Scientist: The target is a transmembrane protein from Apioideae, possibly just one domain of it: MASFHSHLLTVLLVSSFYFCTLGSLDSLLEIYGLPRGLFPQNVKSYSLDQDNILKIELEAPCLVMFETYVFYEKVVRANLTERKLLGVKGLSNKELFIWLPVNAVVVNYPTAGVVMFDITVANKTIPLSHFEKPPSCRSEGQMPLKPREGGSGVWI

The starting design is a 67-residue minibinder: MNDFPFSKEAFEFLDRQREEYEREFEERRRELEEEYGDPEAAQELAEDFQRDSEEFDRRKREFYRNQ

Predicted complex (target, then binder):
Amino acid sequence: MASFHSHLLTVLLVSSFYFCTLGSLDSLLEIYGLPRGLFPQNVKSYSLDQDNILKIELEAPCLVMFETYVFYEKVVRANLTERKLLGVKGLSNKELFIWLPVNAVVVNYPTAGVVMFDITVANKTIPLSHFEKPPSCRSEGQMPLKPREGGSGVWI
Amino acid sequence: MNDFPFSKEAFEFLDRQREEYEREFEERRRELEEEYGDPEAAQELAEDFQRDSEEFDRRKREFYRNQ
């Protein structure tokens, strides 16, 4: 009687532990074949819903240099799939004098070793080595101009 | 760089955006100089805009030369 209940409690505790081991954003990205440096250091929280919509909340908007400037709004949303972010909202890439919305991010496309950014008018590729670790955000007062909140092709 | 070549439609889109961007650039440049009192930041903004605009024009000339 007591020995059986003791083993049952042990099994229940172990099961509860497994249920509570949901990982970090880095672990989630790794499972989907995405580099952990795809998002900056200032991620506040994330969620993944039953439709695989990834929502990432940053502490503040973030400007990063990955050979070209990429701007992260405070909230970034995308459909998370194997090696891809689709239907992206909240990312912009500076192409010359203008900011263009990023619609998708695809790892190892069109060739191995790059990350492709779909910016509507073109596809921009950046070597995968730039995404090995979460980048630091540049200060808000730095050049170049940043897109306005929630927009594209405009600046703050 | 591993740049994807711009299509004709991309050049036309960027030309239209440059006109809107020039108005916003002038507003920001003036704000930096007058409201923030930072003429060096305003000058850096102007130099960056000029550099990017010249590069865009260079790429556009090369594209239409090859038509």

How does it sit?

Colleague: It has no reliable placement on the target. All structures and binding effects here come from computation, with nothing measured in a lab.

Scientist: Take the best design so far as the incumbent. Does the mutant D52N+E55P attach better?

Colleague: No, it is predicted to attach less well. Binder helix 2 loses two negative charges and gains a proline, which can disrupt a helix. Neither design settles into a clear position, so contacts offer no explanation.

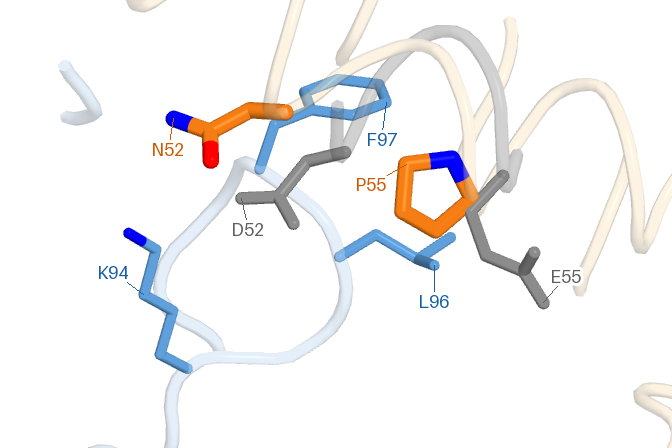
D52N+E55P with target K94, L96 and F97, showing old side chains in gray, new ones in orange and target residues in blue. These views use one predicted model apiece and draw its polar contacts as dashes; only those that persist from model to model count as bonds in the text.

Scientist: Can I order Y21A+S53L without worrying about losing binding?

Colleague: Yes, predicted binding improves greatly, making this the incumbent. The binder now docks, with A21 in helix 1 and L53 in helix 2 both against target F97. Less bulk on one side and more hydrophobic surface on the other may accommodate that ring, though neither substitution can take sole credit.

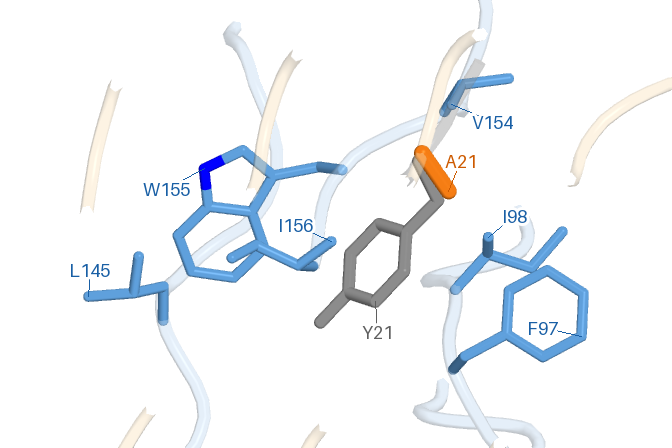
Y21A with target residues including F97, I98 and V154.

Scientist: How would you classify the effect of F49L on affinity?

Colleague: Detrimental, by prediction. In binder helix 2, F49 rests against target F97 and I156. Leucine only grazes F97, and binder F25 also loses its hold on I156. The larger ring probably fills this space better.

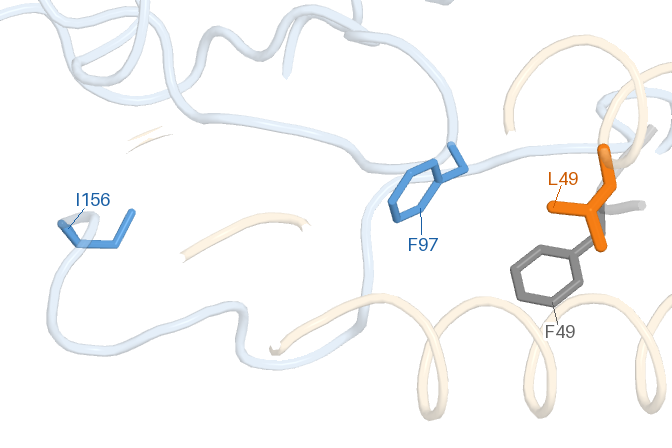
F49L with target F97 and I156.

Scientist: Does R28D+E44I make the binder attach better?

Colleague: No, modelled binding is about as before, so the incumbent stays. In helix 1, R28 only brushes target L145 and I156, whereas D28 meets target P144 and forms a salt bridge with R148. Binder F25 and F49 lose contact with target I156, perhaps cancelling that gain. Binder position 44 makes no lasting contact either way.

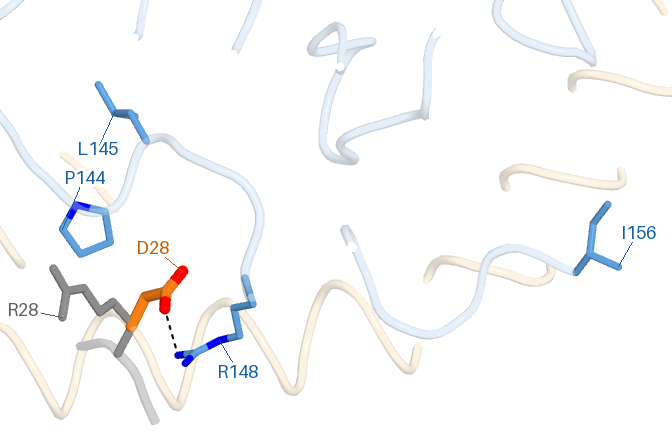
R28D with target P144, L145, R148 and I156.

Scientist: Can I order E24V+D48R without sacrificing binding?

Colleague: Yes, binding is expected to improve, and both carry forward. Binder position 24 trades a salt bridge with target R148 for nonpolar contact with I156. In helix 2, R48 reaches target Q142 where D48 had no steady partner, although it sits near the similarly charged target K94. Binder Q17 leaves target V154. The new packing may outweigh these costs.

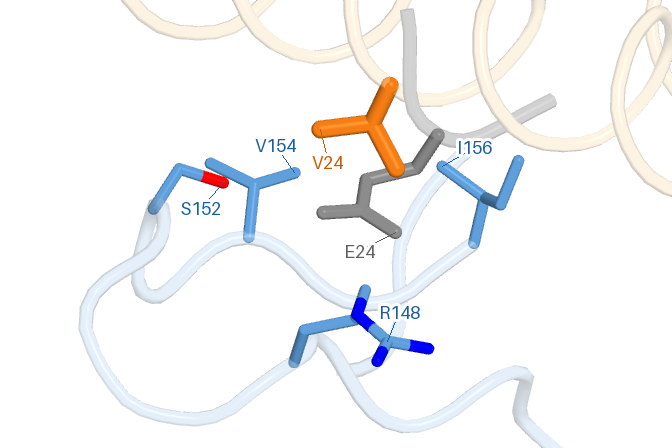
E24V with target R148, S152, V154 and I156.

Scientist: Is N2R+F6N enhancing, neutral or detrimental?

Colleague: Strongly detrimental in the prediction. In the incumbent's N-terminal loop, N2 makes a backbone hydrogen bond to target E67, and F6 lies against target E95 and L96. The mutant has no dependable placement, suggesting that this loop helps anchor the binder.

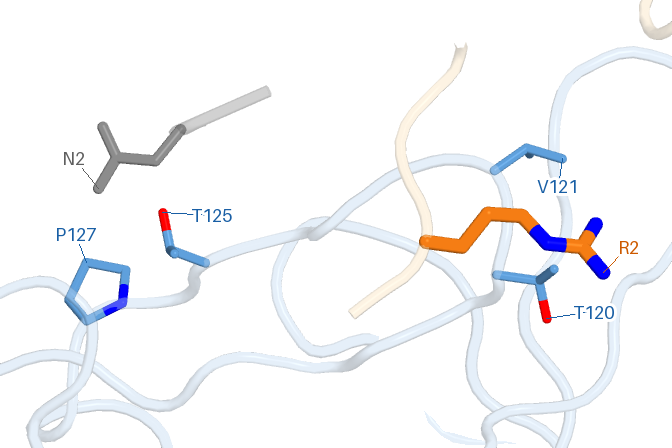
N2R, laid onto the earlier design's pose, with target T120, V121, T125 and P127.

Scientist: After D3N+A21Y, does the binder attach better?

Colleague: No, it is predicted to attach far less well. Binder loop position 3 exchanges a faint touch on target K124 for a hydrogen bond to E67. Binder Y21 keeps target F97 and adds I98 and V154, but binder E20 loses V154. The added contacts don't explain the drop, though tyrosine may crowd a spot that suits alanine.

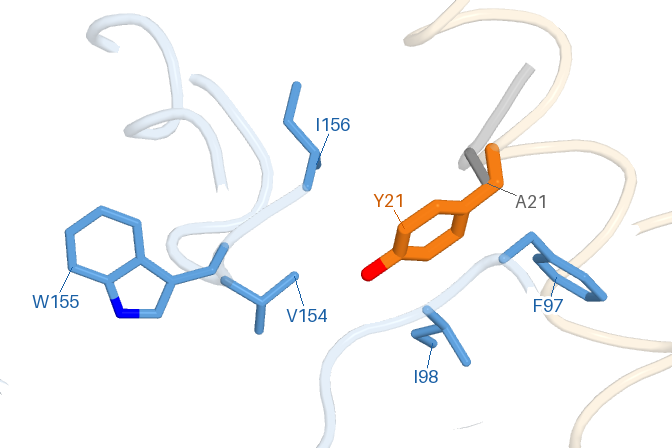
A21Y with target residues including F97, I98 and V154.

Scientist: Is V24E+L53F safe to order, as far as binding goes?

Colleague: No, predicted binding drops. Binder positions 24 and 53 still meet target I156 and F97, respectively. Target R148 gains a salt bridge with binder E27 but comes near the positive binder R28, while binder M1 and L45 lose target E67 and L145. Added charge or bulk may shift the fit.

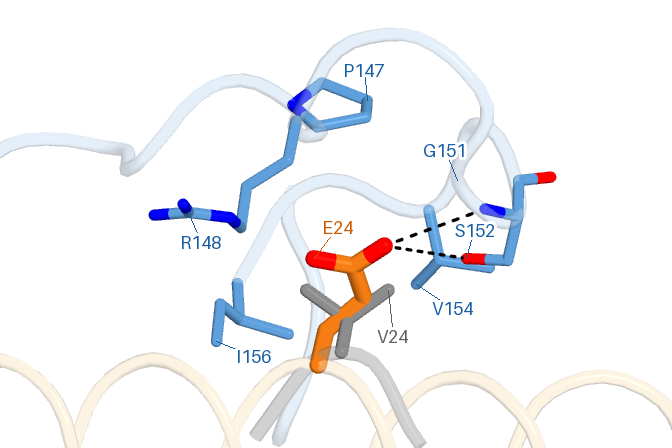
V24E with target residues including P147, R148 and I156.

Scientist: How do you classify R28K?

Colleague: Enhancing, as modelled, and it becomes the incumbent. Binder R28 leans on target L145. Lysine keeps that contact, adds target P147 and hydrogen-bonds to the backbone of K146. Since the charge is unchanged, the gain probably reflects how the slimmer side chain fits this target loop.

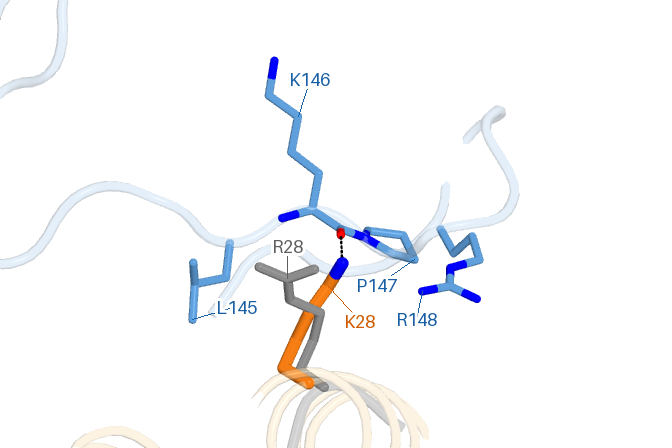
R28K with target L145, K146, P147 and R148.

Scientist: Does E27M+R48S attach better than that?

Colleague: No, computed binding is weaker. Binder E27 lies along target P147 and R148, hydrogen-bonding to the latter's backbone, while methionine finds no stable partner. Serine only skims target Q142, which binder R48 rested against, and binder V24 loses target P147. Both helices seem to loosen their grip on this loop.

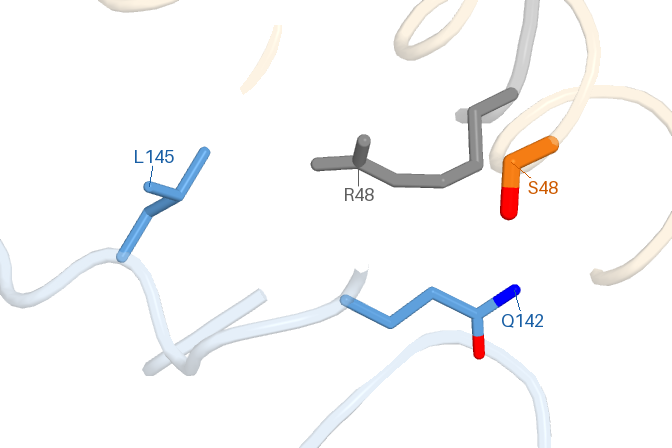
R48S with target Q142 and L145.

Scientist: Can I order V24E+L53S and expect to keep binding?

Colleague: No, a large drop is predicted. Binder E24 retains target I156 but loses P147, and the small, polar S53 hardly reaches target F97. Binder M-free helix 1 also lets go of F97 at L14 and A21, and binder E20 leaves target V154. The nonpolar enclosure around F97 appears to open, though the substitutions' shares are uncertain.

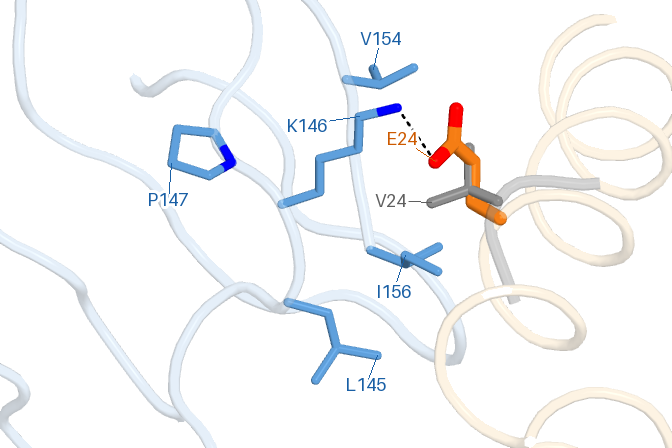
V24E with target residues including P147, V154 and I156.

Scientist: What class does F4Y+E31L fall into?

Colleague: Detrimental to predicted affinity. Binder Y4 keeps phenylalanine's contact with target K124 and adds T125, and binder R48 gains a hydrogen bond to the backbone of target G141. But leucine in helix 1 cannot replace the salt bridge from E31 to target R148, and binder F49 loses target I156. Those losses may dominate.

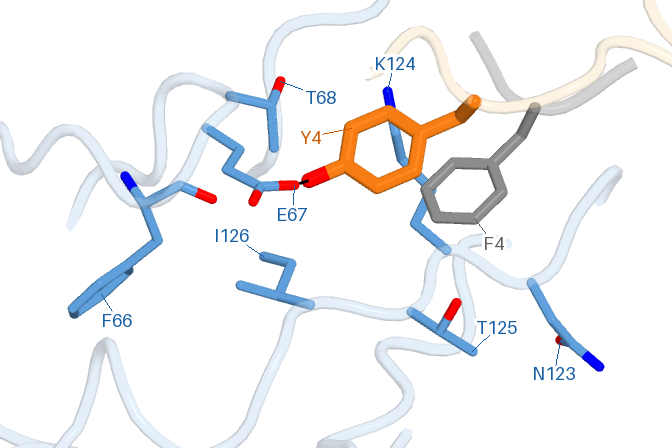
F4Y with target residues including E67, K124 and T125.

Scientist: Does F4L attach better?

Colleague: No, it is predicted to attach about as before, and is not kept. Binder F4 rests on target K124, while leucine just brushes target T125. The ring's contact apparently contributes little.

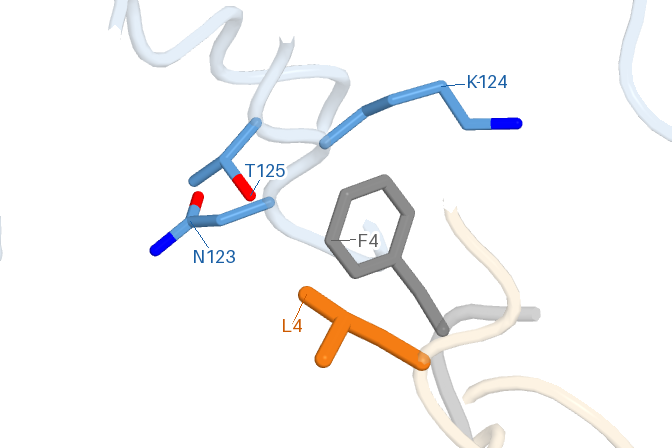
F4L with target N123, K124 and T125.

Scientist: Could I order K28I+D52V without risking binding?

Colleague: No, expected binding falls sharply, and the mutant cannot be placed reliably. Isoleucine cannot make the hydrogen bond from binder K28 to target K146. Binder D52 lies against target L96 and F97 and forms a salt bridge with K94, which valine cannot do. Either polar link could matter.

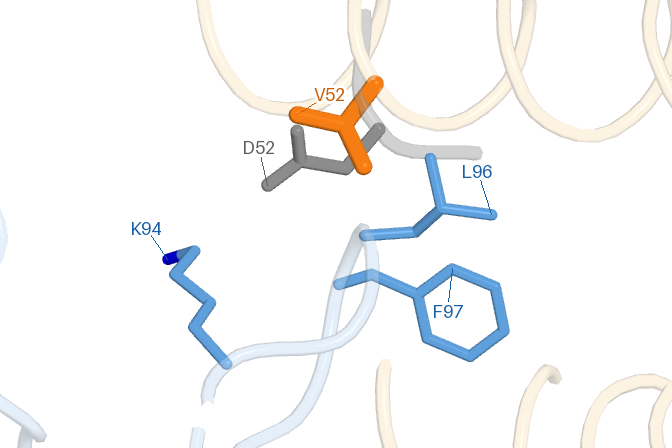
D52V with target K94, L96 and F97.

Scientist: Is F13Y enhancing, neutral or detrimental?

Colleague: Neutral in the prediction, so F13 stays. In binder helix 1, it covers target L100, T120 and V121. Tyrosine loses T120 but keeps the two hydrophobic partners, which may be what counts.

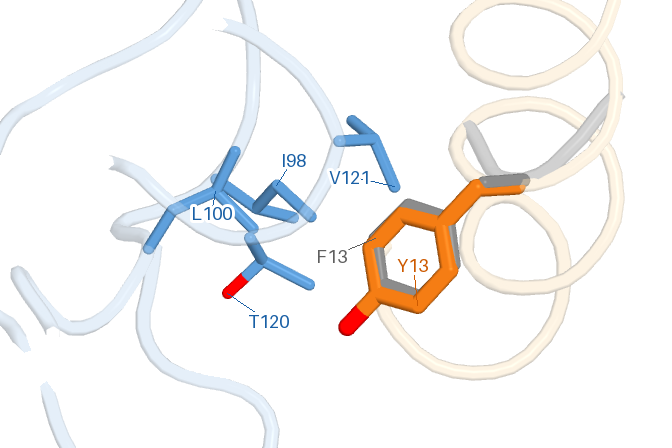
F13Y with target I98, L100, T120 and V121.

Scientist: With F4H+L14M, does the binder attach better?

Colleague: Yes, modelled binding improves, and this is the new incumbent. Binder H4 keeps target K124 and adds T125, hydrogen-bonding to both its backbone and side chain. In helix 1, M14 meets target F97 and I98, as leucine did. The bonds to the target strand are a plausible cause, but neither substitution is tested alone.

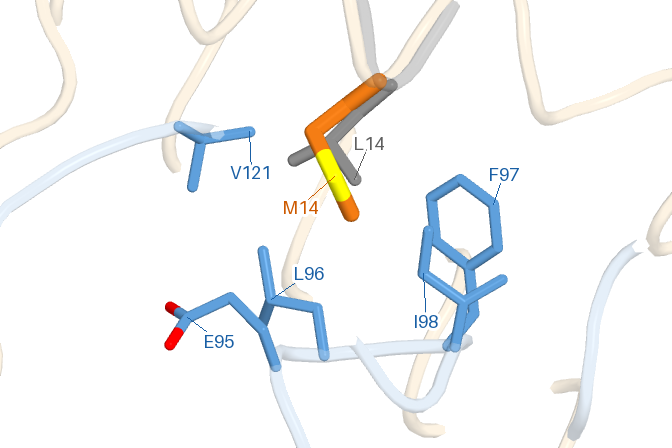
L14M with target residues including L96, F97 and I98.

Scientist: Can I order K28S without losing binding?

Colleague: No, binding is predicted to drop. Serine touches and hydrogen-bonds to target R148 but gives up lysine's hold on L145, K146 and P147. Binder V24 and E27 lose target P147 and R148, respectively. New links from binder D3 to target K124 and binder E20 to target S152 apparently don't compensate.

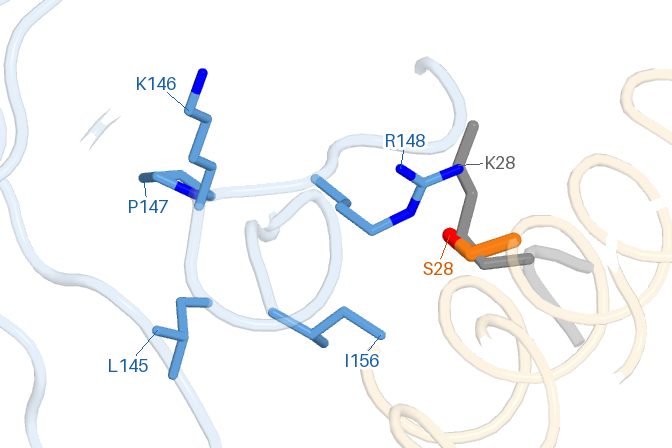
K28S with target residues including L145, K146, P147 and R148.

Scientist: How would you classify F13E+E35A?

Colleague: Strongly detrimental, as computed. Neither new side chain holds a target contact. Glutamate probably suits the largely nonpolar patch under binder F13 poorly. Alanine removes the salt bridge from binder E35 to target R148, and binder E31 loses its own bridge there. Binder Q17 regains target V154, but two separate contact areas suffer.

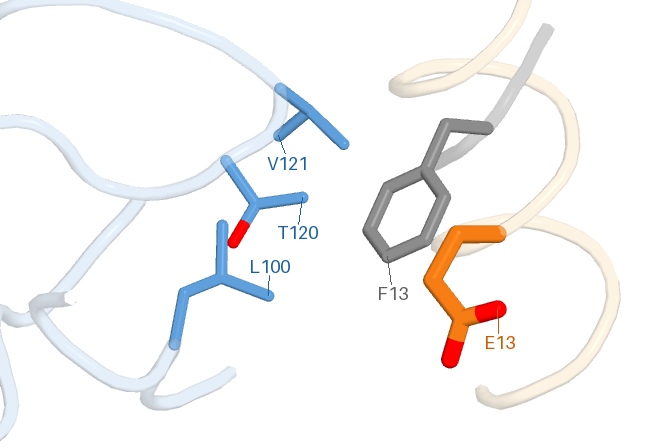
F13E with target L100, T120 and V121.

Scientist: Does F25L+F56L attach better?

Colleague: No, it is predicted to attach less well. Binder L25 meets target I156 more fully than F25 did, and L56 still touches target L96 and F97, so the local contacts don't explain it. Binder D3 and M14 gain contacts, but F13, E31 and F49 lose packing against target T120, R148 and I156, respectively. The smaller side chains may alter how the helices sit.

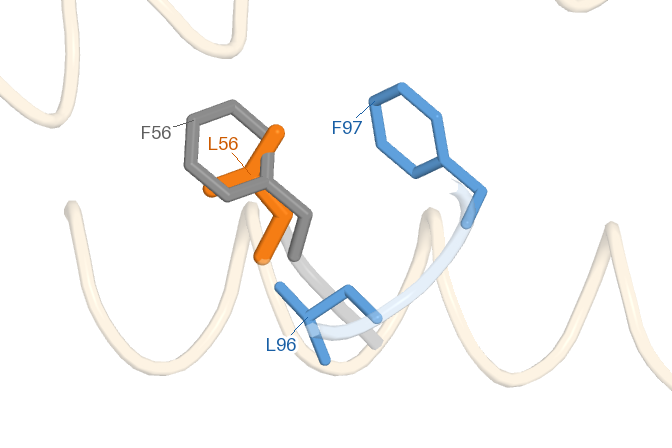
F56L with target L96 and F97.

Scientist: Which design is best overall?

Colleague: The one carrying F4H+L14M+Y21A+E24V+R28K+D48R+S53L. It has a confidently modelled interface and is predicted to bind far better than the start. Its sequence is: MNDHPFSKEAFEFMDRQREEAERVFEEKRRELEEEYGDPEAAQELAERFQRDLEEFDRRKREFYRNQ

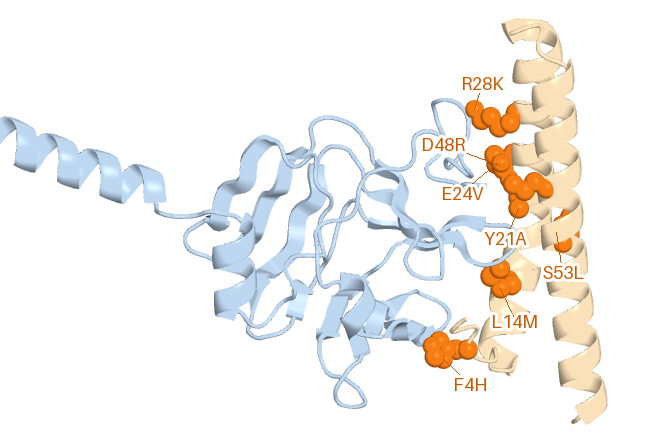
The final complex, with the target pale blue, the binder pale orange and side chains that differ from the start as orange spheres.

Scientist: So what does this target want from a binder?

Colleague: The predictions favor a hydrophobic enclosure around target F97 and its neighbors L96 and I98. That means a small A21, aliphatic L53, aromatic F49 and F56, and a nonpolar residue at 14 in the binder. They also favor an aromatic ring at binder position 13 over target L100 and V121, and valine at 24 against target P147 and I156.

Polar contacts surround that core. Binder K28 and E27 bond to the backbone of the target loop, binder E31 and E35 pair with target R148, and binder D52 pairs with target K94. In the binder's own loop, N2 and H4 bond to target E67 and T125, while F6 covers target E95 and L96.

The predictions disfavor leucine at binder position 49 and serine at 28. With less certainty, because the substitutions come in pairs, they also argue against bulk at 21, polar residues at 6, 13 or 53, and removing the acidic partners of target R148 and K94.